# Side-chain changes in a minibinder against glutamine--fructose-6-phosphate aminotransferase

The target is the SIS domain of glutamine--fructose-6-phosphate aminotransferase [isomerizing] from Candida albicans.

Target sequence: WLSTIRRCRRIIMIACGTSYHSCLATRSIFEELTEIPVSVELASDFLDRRSPVFRDDTCVFVSQSGETADSILALQYCLERGALTVGIVNSVGSSMSRQTHCGVHINAGPEIGVASTKAYTSQYIALVMFALSLSNDSIS

Starting minibinder sequence: SEYGRELARRVRILINVLEKMEKVFAVDAEDPVGGEFVELLRENIRELRRLLREKDVDSPEDVEEAFELYKRVIRRVLHFIETRLSGYVQPAN

Folding the sequences together gives this model.
Amino acid sequence: WLSTIRRCRRIIMIACGTSYHSCLATRSIFEELTEIPVSVELASDFLDRRSPVFRDDTCVFVSQSGETADSILALQYCLERGALTVGIVNSVGSSMSRQTHCGVHINAGPEIGVASTKAYTSQYIALVMFALSLSNDSIS
Amino acid sequence: SEYGRELARRVRILINVLEKMEKVFAVDAEDPVGGEFVELLRENIRELRRLLREKDVDSPEDVEEAFELYKRVIRRVLHFIETRLSGYVQPAN
Repeated sequence: WLSTIRRCRRIIMIACGTSYHSCLATRSIFEELTEIPVSVELASDFLDRRSPVFRDDTCVFVSQSGETADSILALQYCLERGALTVGIVNSVGSSMSRQTHCGVHINAGPEIGVASTKAYTSQYIALVMFALSLSNDSIS
Repeated sequence: SEYGRELARRVRILINVLEKMEKVFAVDAEDPVGGEFVELLRENIRELRRLLREKDVDSPEDVEEAFELYKRVIRRVLHFIETRLSGYVQPAN
């Protein structure tokens, strides 16, 4: 999937709530590392606008539960338009992780008592890891 | 050269990214694996900064060394995340 994503026209990050803020925090890092245009969308606004999505777009969904209604509807919208879909979710076996083409599972960590900080940190590192993986062969 | 200057710019971007990750993980100092990651980040930042100070963007040999170190740093960081930070991230597929 990485080679397909590297050649995409743009990346659309779609999230709700605090996950939207993790996307905002990493957007510029992601663009700088990959040289791929990145937009960050709130799932409800994305759906209301019926934003154009094409087959050469990559849609990245960031969610803790993977069951947020607006995010699932946005995922279905992107799938219907043939875009590549990536899930970054905490819950194994969630609707979102089952329906996306590929993804990263985020853990809260079994031994760490600061779950809310770790959830944000996990989303942050997953997005940076993804950007680093994409950039690894863009230099030639 | 233009390629050497572009690589130097990419190295500065990578340093900035590693510094931002260091700050994020330094908040949770209670995690021993997080502490190891912070030390890995610090070591690689130091290597990249030394590279920028000491290597000549107009020397083809220096540019090649810089490119190899740049790639190695990315691979080290990704390897640590994938193997040692399983409490934070895991591949879904």

All structures and outcomes described here are predicted by computation; none has been measured in a laboratory.

## Trial 1: Gly87 to Lys

The starting sequence is the first working design. Its Gly87, in helix 3, makes a backbone hydrogen bond to target Lys118 and is changed to Lys. The variant ranks about the same and is set aside. The hydrogen bond disappears and the new positive charge sits near that of target Lys118, yet neither carries an evident cost.

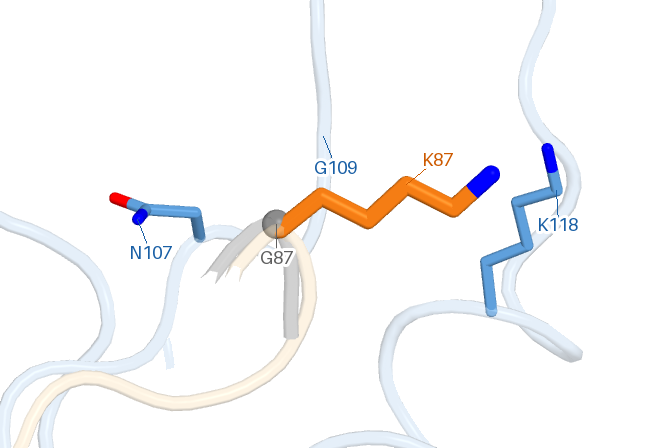
Binder Gly87 (gray) to Lys (orange), with target Asn107, Gly109 and Lys118 in blue. Here and below, any dashes link polar atoms that lie close in one sampled model; the discussion ignores those that don't recur across predictions.

## Trial 2: Gly87 to Lys and Ala92 to Val

The same change is paired with Ala92 to Val in the binder's terminal loop. Ala92 rests against target Gly103 and Val104, sharing a backbone hydrogen bond with the glycine. The ranking does not move, and neither change is kept. Val92 preserves these contacts and adds target His105, while the Lys87 backbone bonds to target Asn107. The extra methyl groups of valine apparently contribute little.

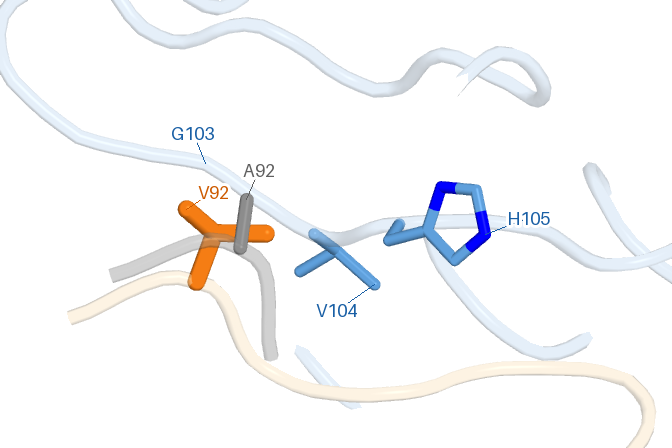
Ala92 to Val, with target Gly103, Val104 and His105.

## Trial 3: Tyr70 to Leu and Ala92 to Val

Binder Tyr70, which lies against target Ile139 from helix 3, becomes Leu, and Ala92 again becomes Val. This pair ranks level with the working design and is dropped. Leu70 still meets target Ile139, suggesting that this contact needs no aromatic ring. Val92 keeps its backbone bond and extends to target Ser97 and His105.

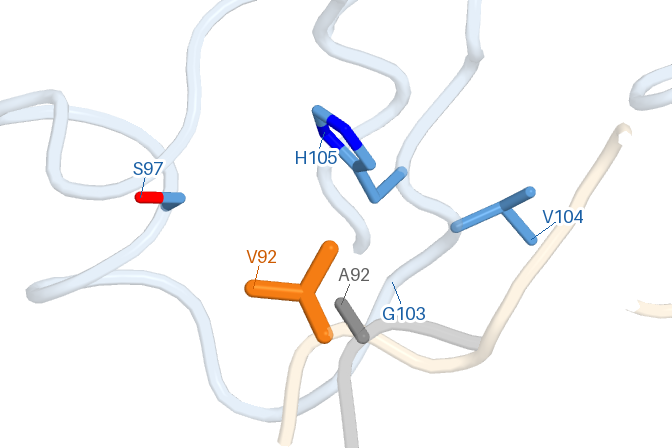
Ala92 to Val, with target Ser97, Gly103, Val104 and His105.

## Trial 4: Ile13 to Ser and Ile74 to Gln

Two binder isoleucines turn polar: Ile13 in helix 1, which touches target Glu32, and Ile74 in helix 3, which touches target Leu132 and Asn136. The result ranks no better or worse, so both isoleucines stay. Ser13 scarcely reaches target Glu32, while Gln74 hydrogen-bonds to target Ser135. New polar contacts, including a salt bridge from binder Lys20 to target Glu32, may offset the lost packing.

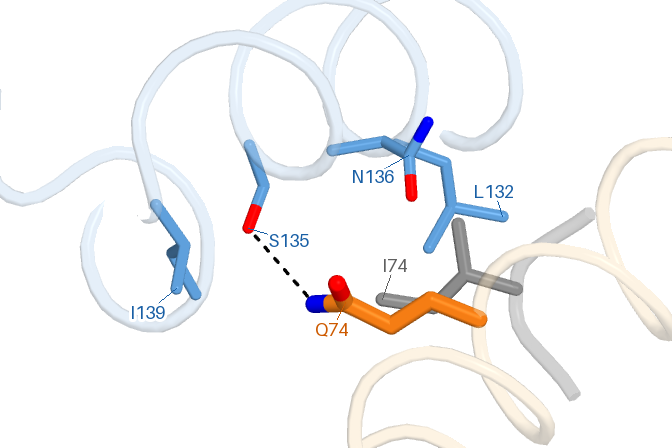
Ile74 to Gln, with target Leu132, Ser135, Asn136 and Ile139.

## Trial 5: Ile74 to Tyr

Binder Ile74, beside target Leu132 and Asn136, now changes alone to Tyr. The variant ranks better and becomes the working design. Tyr74 retains both neighbors and also lies against target Ser135, forming a hydrogen bond with it. The likely advantage is that tyrosine adds a polar bond while preserving the packing that glutamine gives up.

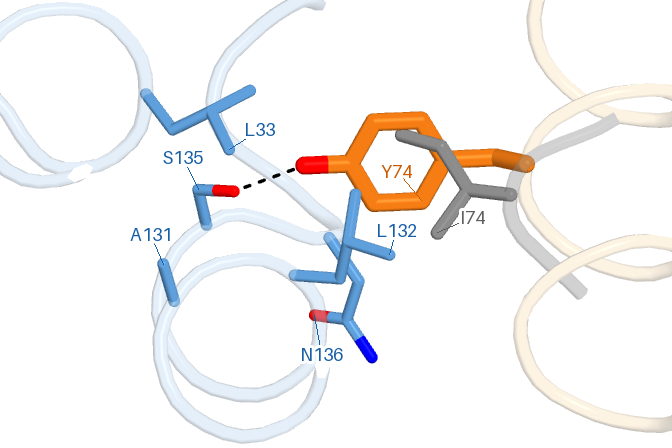
Ile74 to Tyr, with target Leu132, Ser135 and Asn136 among its neighbors.

## Trial 6: Met21 to Leu and Pro91 to Trp

Met21 in binder helix 1, which contacts target Ile125 and Val128, becomes Leu. Pro91 in the binder's strand, which only grazes target Gly103, Val104 and His105, becomes Trp. Together they rank far better, and both enter the working design.

Trp91 settles against target Val104, Met129, Phe130 and Ser133, while Leu21 sits on target Tyr124 and Val128. The broad indole ring plausibly fills a largely hydrophobic space between the target's strand and helix, although this trial cannot divide the credit between the two changes.

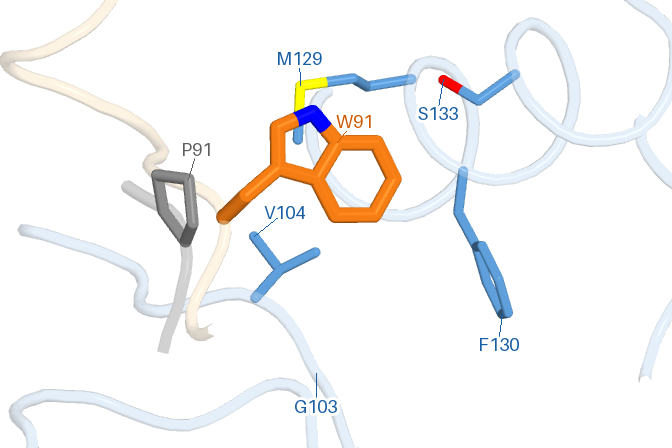
Pro91 to Trp, with target Gly103, Val104, Met129, Phe130 and Ser133.

## Trial 7: Phe25 to Val and Tyr74 to Ile

Phe25 in binder helix 1, lying on target Thr121 and Ile125, shrinks to Val. Binder Tyr74, with its packing and hydrogen bonds around target Leu132 and Ser135, reverts to Ile. The combination ranks slightly better and is carried forward.

Val25 keeps only target Ile125, and Ile74 rests on target Leu132 and Asn136 without hydrogen bonds. Binder Leu21 and Leu78 now reach target Ile125 and Leu132, respectively. Smaller side chains may let their neighbors settle closer, but the reversion is not shown to help by itself.

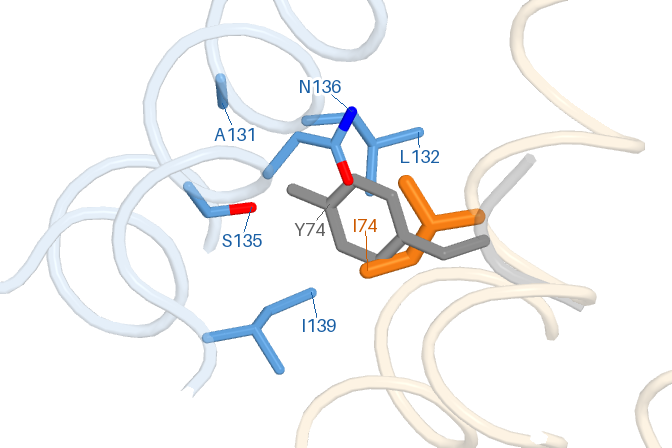
Tyr74 to Ile, with target Ala131, Leu132, Ser135, Asn136 and Ile139.

## Trial 8: Arg9 to Asn and Val24 to Thr

Both changes fall in binder helix 1, where Arg9 forms a salt bridge with target Glu35 and Val24 contacts target Thr121 and Tyr124. The ranking is essentially unchanged, and the working design stands. Asn9 has no lasting contact with the target, and Thr24 retains only target Tyr124. The salt bridge seems dispensable, perhaps because binder Arg10 can pair with the same glutamate.

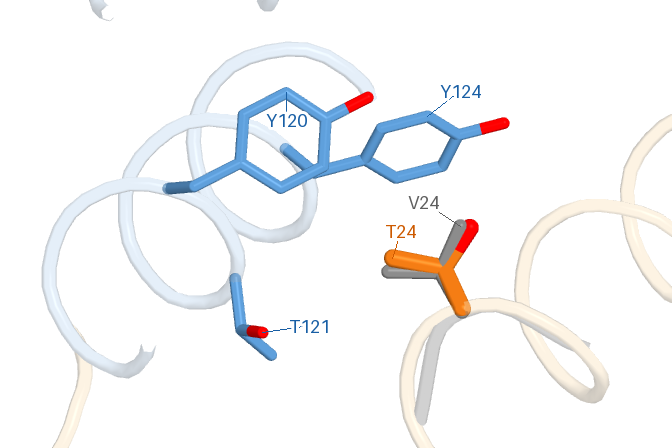
Val24 to Thr, with target Tyr120, Thr121 and Tyr124.

## Trial 9: Asp28 to Gly and Ala92 to Val

Asp28 in binder helix 1, which just brushes target Lys118, becomes Gly. Binder Ala92, now against target Gly103 and His105, becomes Val. Ranking about the same, the variant is not adopted. Gly28 makes only glancing contact with target Thr117 and Thr121, and Val92 adds target Val104. Both differences are probably too small to matter.

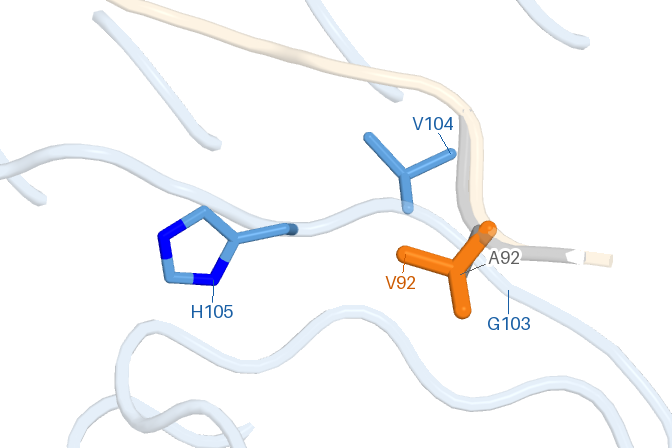
Ala92 to Val, beside target Gly103, Val104 and His105.

## Trial 10: Phe67 to Asp

Phe67 in binder helix 3 leans on target Ile139 and Ser140 and is replaced by Asp. The two designs rank alike, so Phe stays. Asp67 hardly reaches either residue, while binder Lys71 gains a hydrogen bond to the backbone of target Ser140. Covering this end of the target chain appears to be worth little.

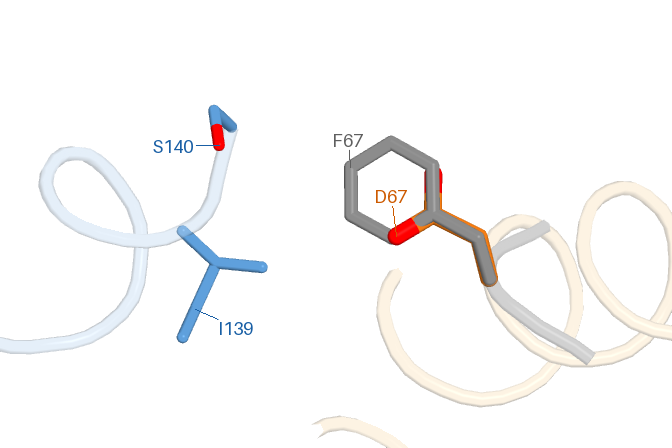
Phe67 to Asp, with target Ile139 and Ser140.

## Trial 11: Gly87 to Lys

In the current working design, Gly87 only skims target Asn107 and Ala108. Changing it to Lys leaves the ranking where it is, and glycine is retained. Lys87 hydrogen-bonds to target Asn107 through its backbone, which suggests that the charged side chain itself finds no useful partner.

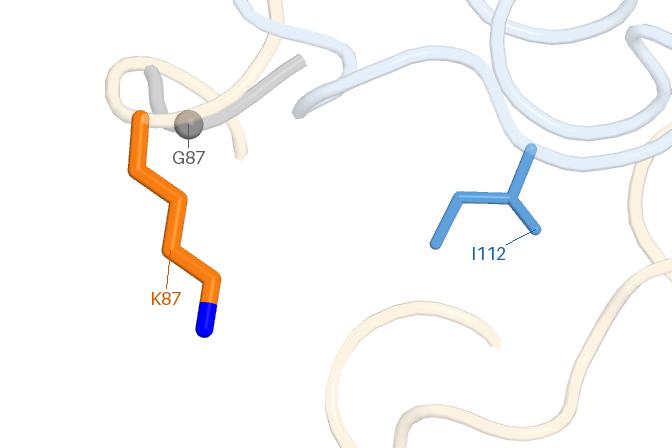
Gly87 to Lys, with target Ile112.

## Trial 12: Phe67 to Asn

Binder Phe67, still on target Ile139 and Ser140, is changed to the neutral, polar Asn. This variant also ranks about the same and is left behind. Asn67 keeps only a faint contact with target Ile139. Since charged and neutral replacements are both tolerated, the ring probably contributes little to predicted binding.

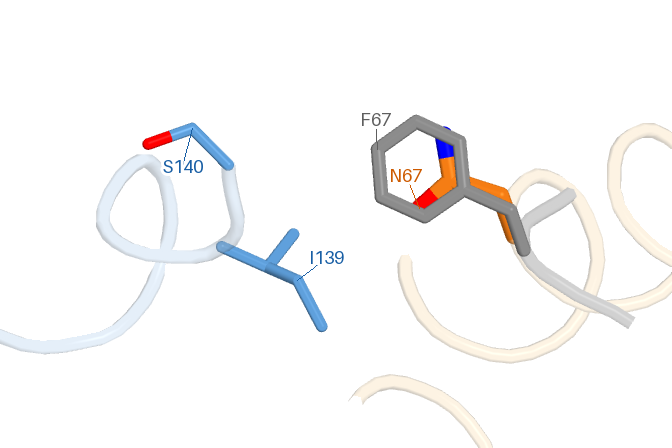
Phe67 to Asn, with target Ile139 and Ser140.

## Trial 13: Gly34 to Phe

Gly34 in binder helix 2, which has no consistent contact with the target, becomes Phe. The change ranks slightly better and joins the working design. Phe34 lies against target Lys118, and elsewhere binder Val24 gains target Tyr120. A lysine's long hydrocarbon stem can support an aromatic ring, so the gain may come from a modest widening of the interface.

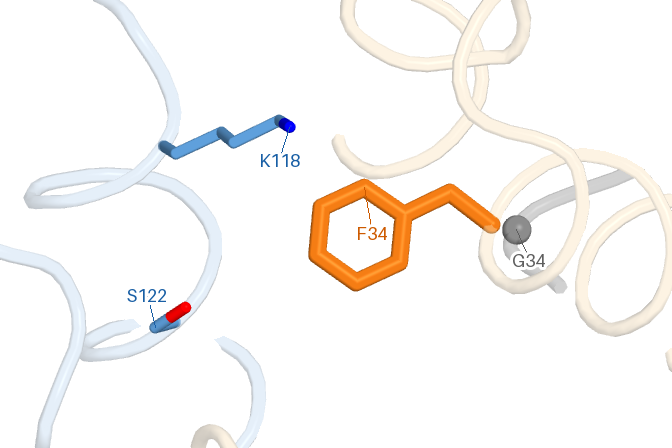
Gly34 to Phe, with target Lys118 and Ser122.

## Trial 14: Val17 to Phe

Val17 in binder helix 1, seated on target Ile29 and Leu33, is enlarged to Phe. No shift in rank follows, and valine remains. Phe17 keeps both contacts and reaches target Val128, Ala131 and Leu132, but binder Leu21 loses target Ile125 and binder Lys20 loses its hydrogen bond to target Ser28. The ring may gain its contacts at its neighbors' expense.

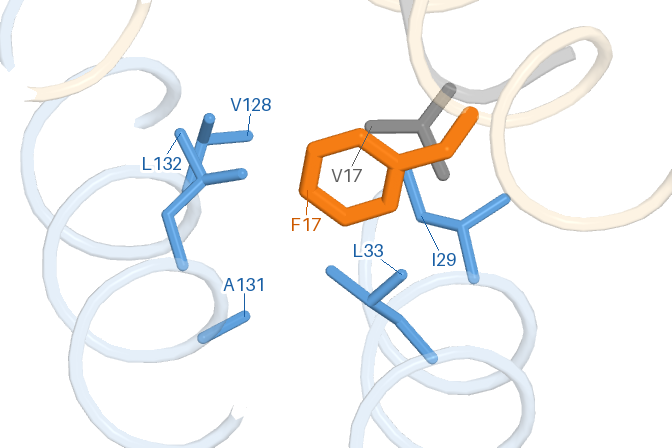
Val17 to Phe, with target Ile29, Leu33, Val128, Ala131 and Leu132.

## Trial 15: Trp91 to Ile

Binder Trp91, which spans target Val104, Met129, Phe130 and Ser133, becomes Ile. The variant ranks worse, and the working design keeps Trp. Ile91 reaches only target Met129. Isoleucine is hydrophobic and well suited to strands, so the loss probably reflects its shorter reach. This single change supports a contribution from Trp91 to the gain in trial 6.

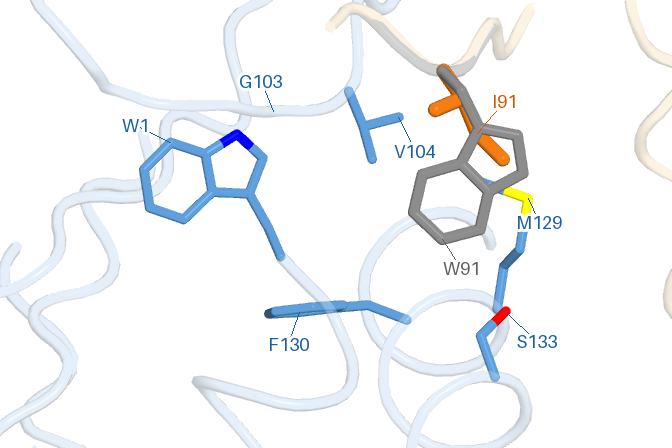
Trp91 to Ile, with target Val104, Met129, Phe130 and Ser133 among its neighbors.

## Trial 16: Gly87 to Leu and Trp91 to Phe

Binder Gly87, in marginal contact with target Asn107, becomes Leu, while Trp91, between the target's strand and helix, becomes Phe. The pair ranks on a par with the working design and is not kept.

The modelled binder sits differently here. Phe91 leaves the tryptophan's site for target Trp1 and Cys102, and Leu87 nestles among target Ile106, Ile112, Ile125 and Ala126. The leucine's hydrophobic contacts may compensate for the vacated site, so Phe cannot be assumed to replace Trp on its own.

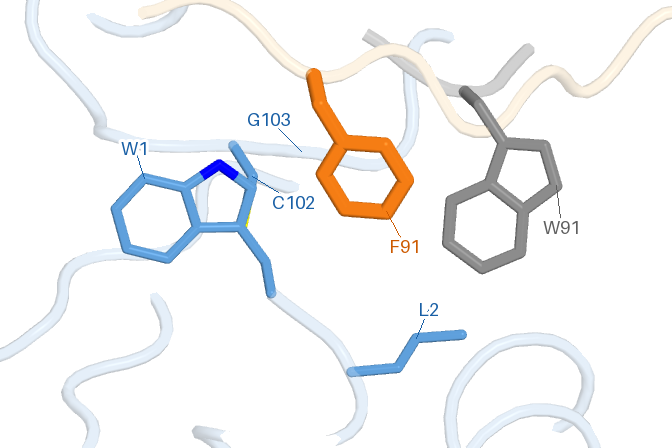
Trp91 to Phe, with the old binder overlaid on the new pose, beside target Trp1, Leu2, Cys102 and Gly103.

## Trial 17: Gly87 to Lys and Ala92 to Val

This pair returns in a binder whose Gly87 grazes target Asn107 and whose Ala92 touches target Gly103 and His105. Again the ranking holds steady, and neither change is taken up. Lys87 makes a backbone hydrogen bond to target Asn107, and Val92 repeats the alanine's contacts. Neither larger side chain seems to offer anything useful.

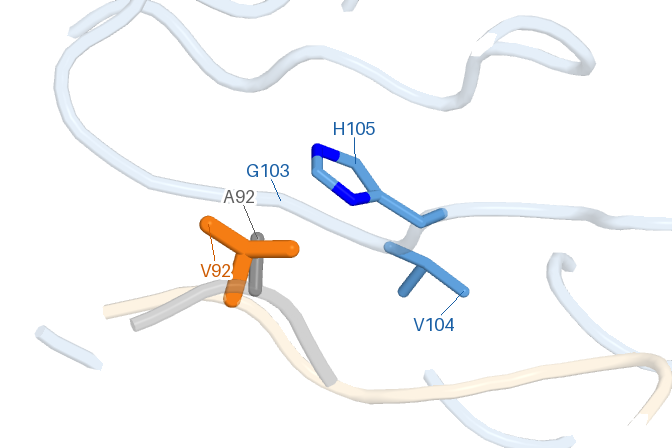
Ala92 to Val, next to target Gly103, Val104 and His105.

## The design with Met21 to Leu, Phe25 to Val, Gly34 to Phe and Pro91 to Trp

The working design from trial 13 is the best overall. It ranks far better than the start, and its interface is predicted with confidence.

Final sequence: SEYGRELARRVRILINVLEKLEKVVAVDAEDPVFGEFVELLRENIRELRRLLREKDVDSPEDVEEAFELYKRVIRRVLHFIETRLSGYVQWAN

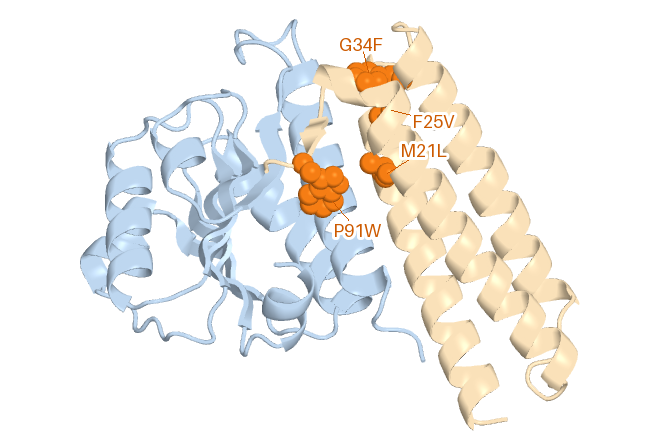
The whole final complex, with the target pale blue, the binder pale orange and side chains that differ from the start as orange spheres.

The predictions favor a binder that pairs with the target's strand and covers the hydrophobic helix faces beside it. Binder Tyr88, Gln90 and Ala92 make backbone hydrogen bonds with target Asn107, His105 and Gly103, respectively. The clearest side-chain preference is for a large aromatic, Trp, at binder position 91, reaching from target Val104 to Phe130.

Along the helices, the favored design uses medium-sized aliphatic residues: binder Val17 on target Ile29 and Leu33, and binder Leu21, Val25, Ile74, Leu78 and Ile81 along target Ile125, Val128, Met129 and Leu132. Tyr also suits position 74 in an earlier background. At the edges, binder Phe34 adds a little against target Lys118, and binder Arg10 pairs with target Glu35.

The change the predictions argue against is shrinking Trp91 to Ile. They show no benefit from Lys87, Val92 or Phe17 in the binder, and little dependence on its Arg9 or Phe67, so a new contact alone is not a reason to expect a better design.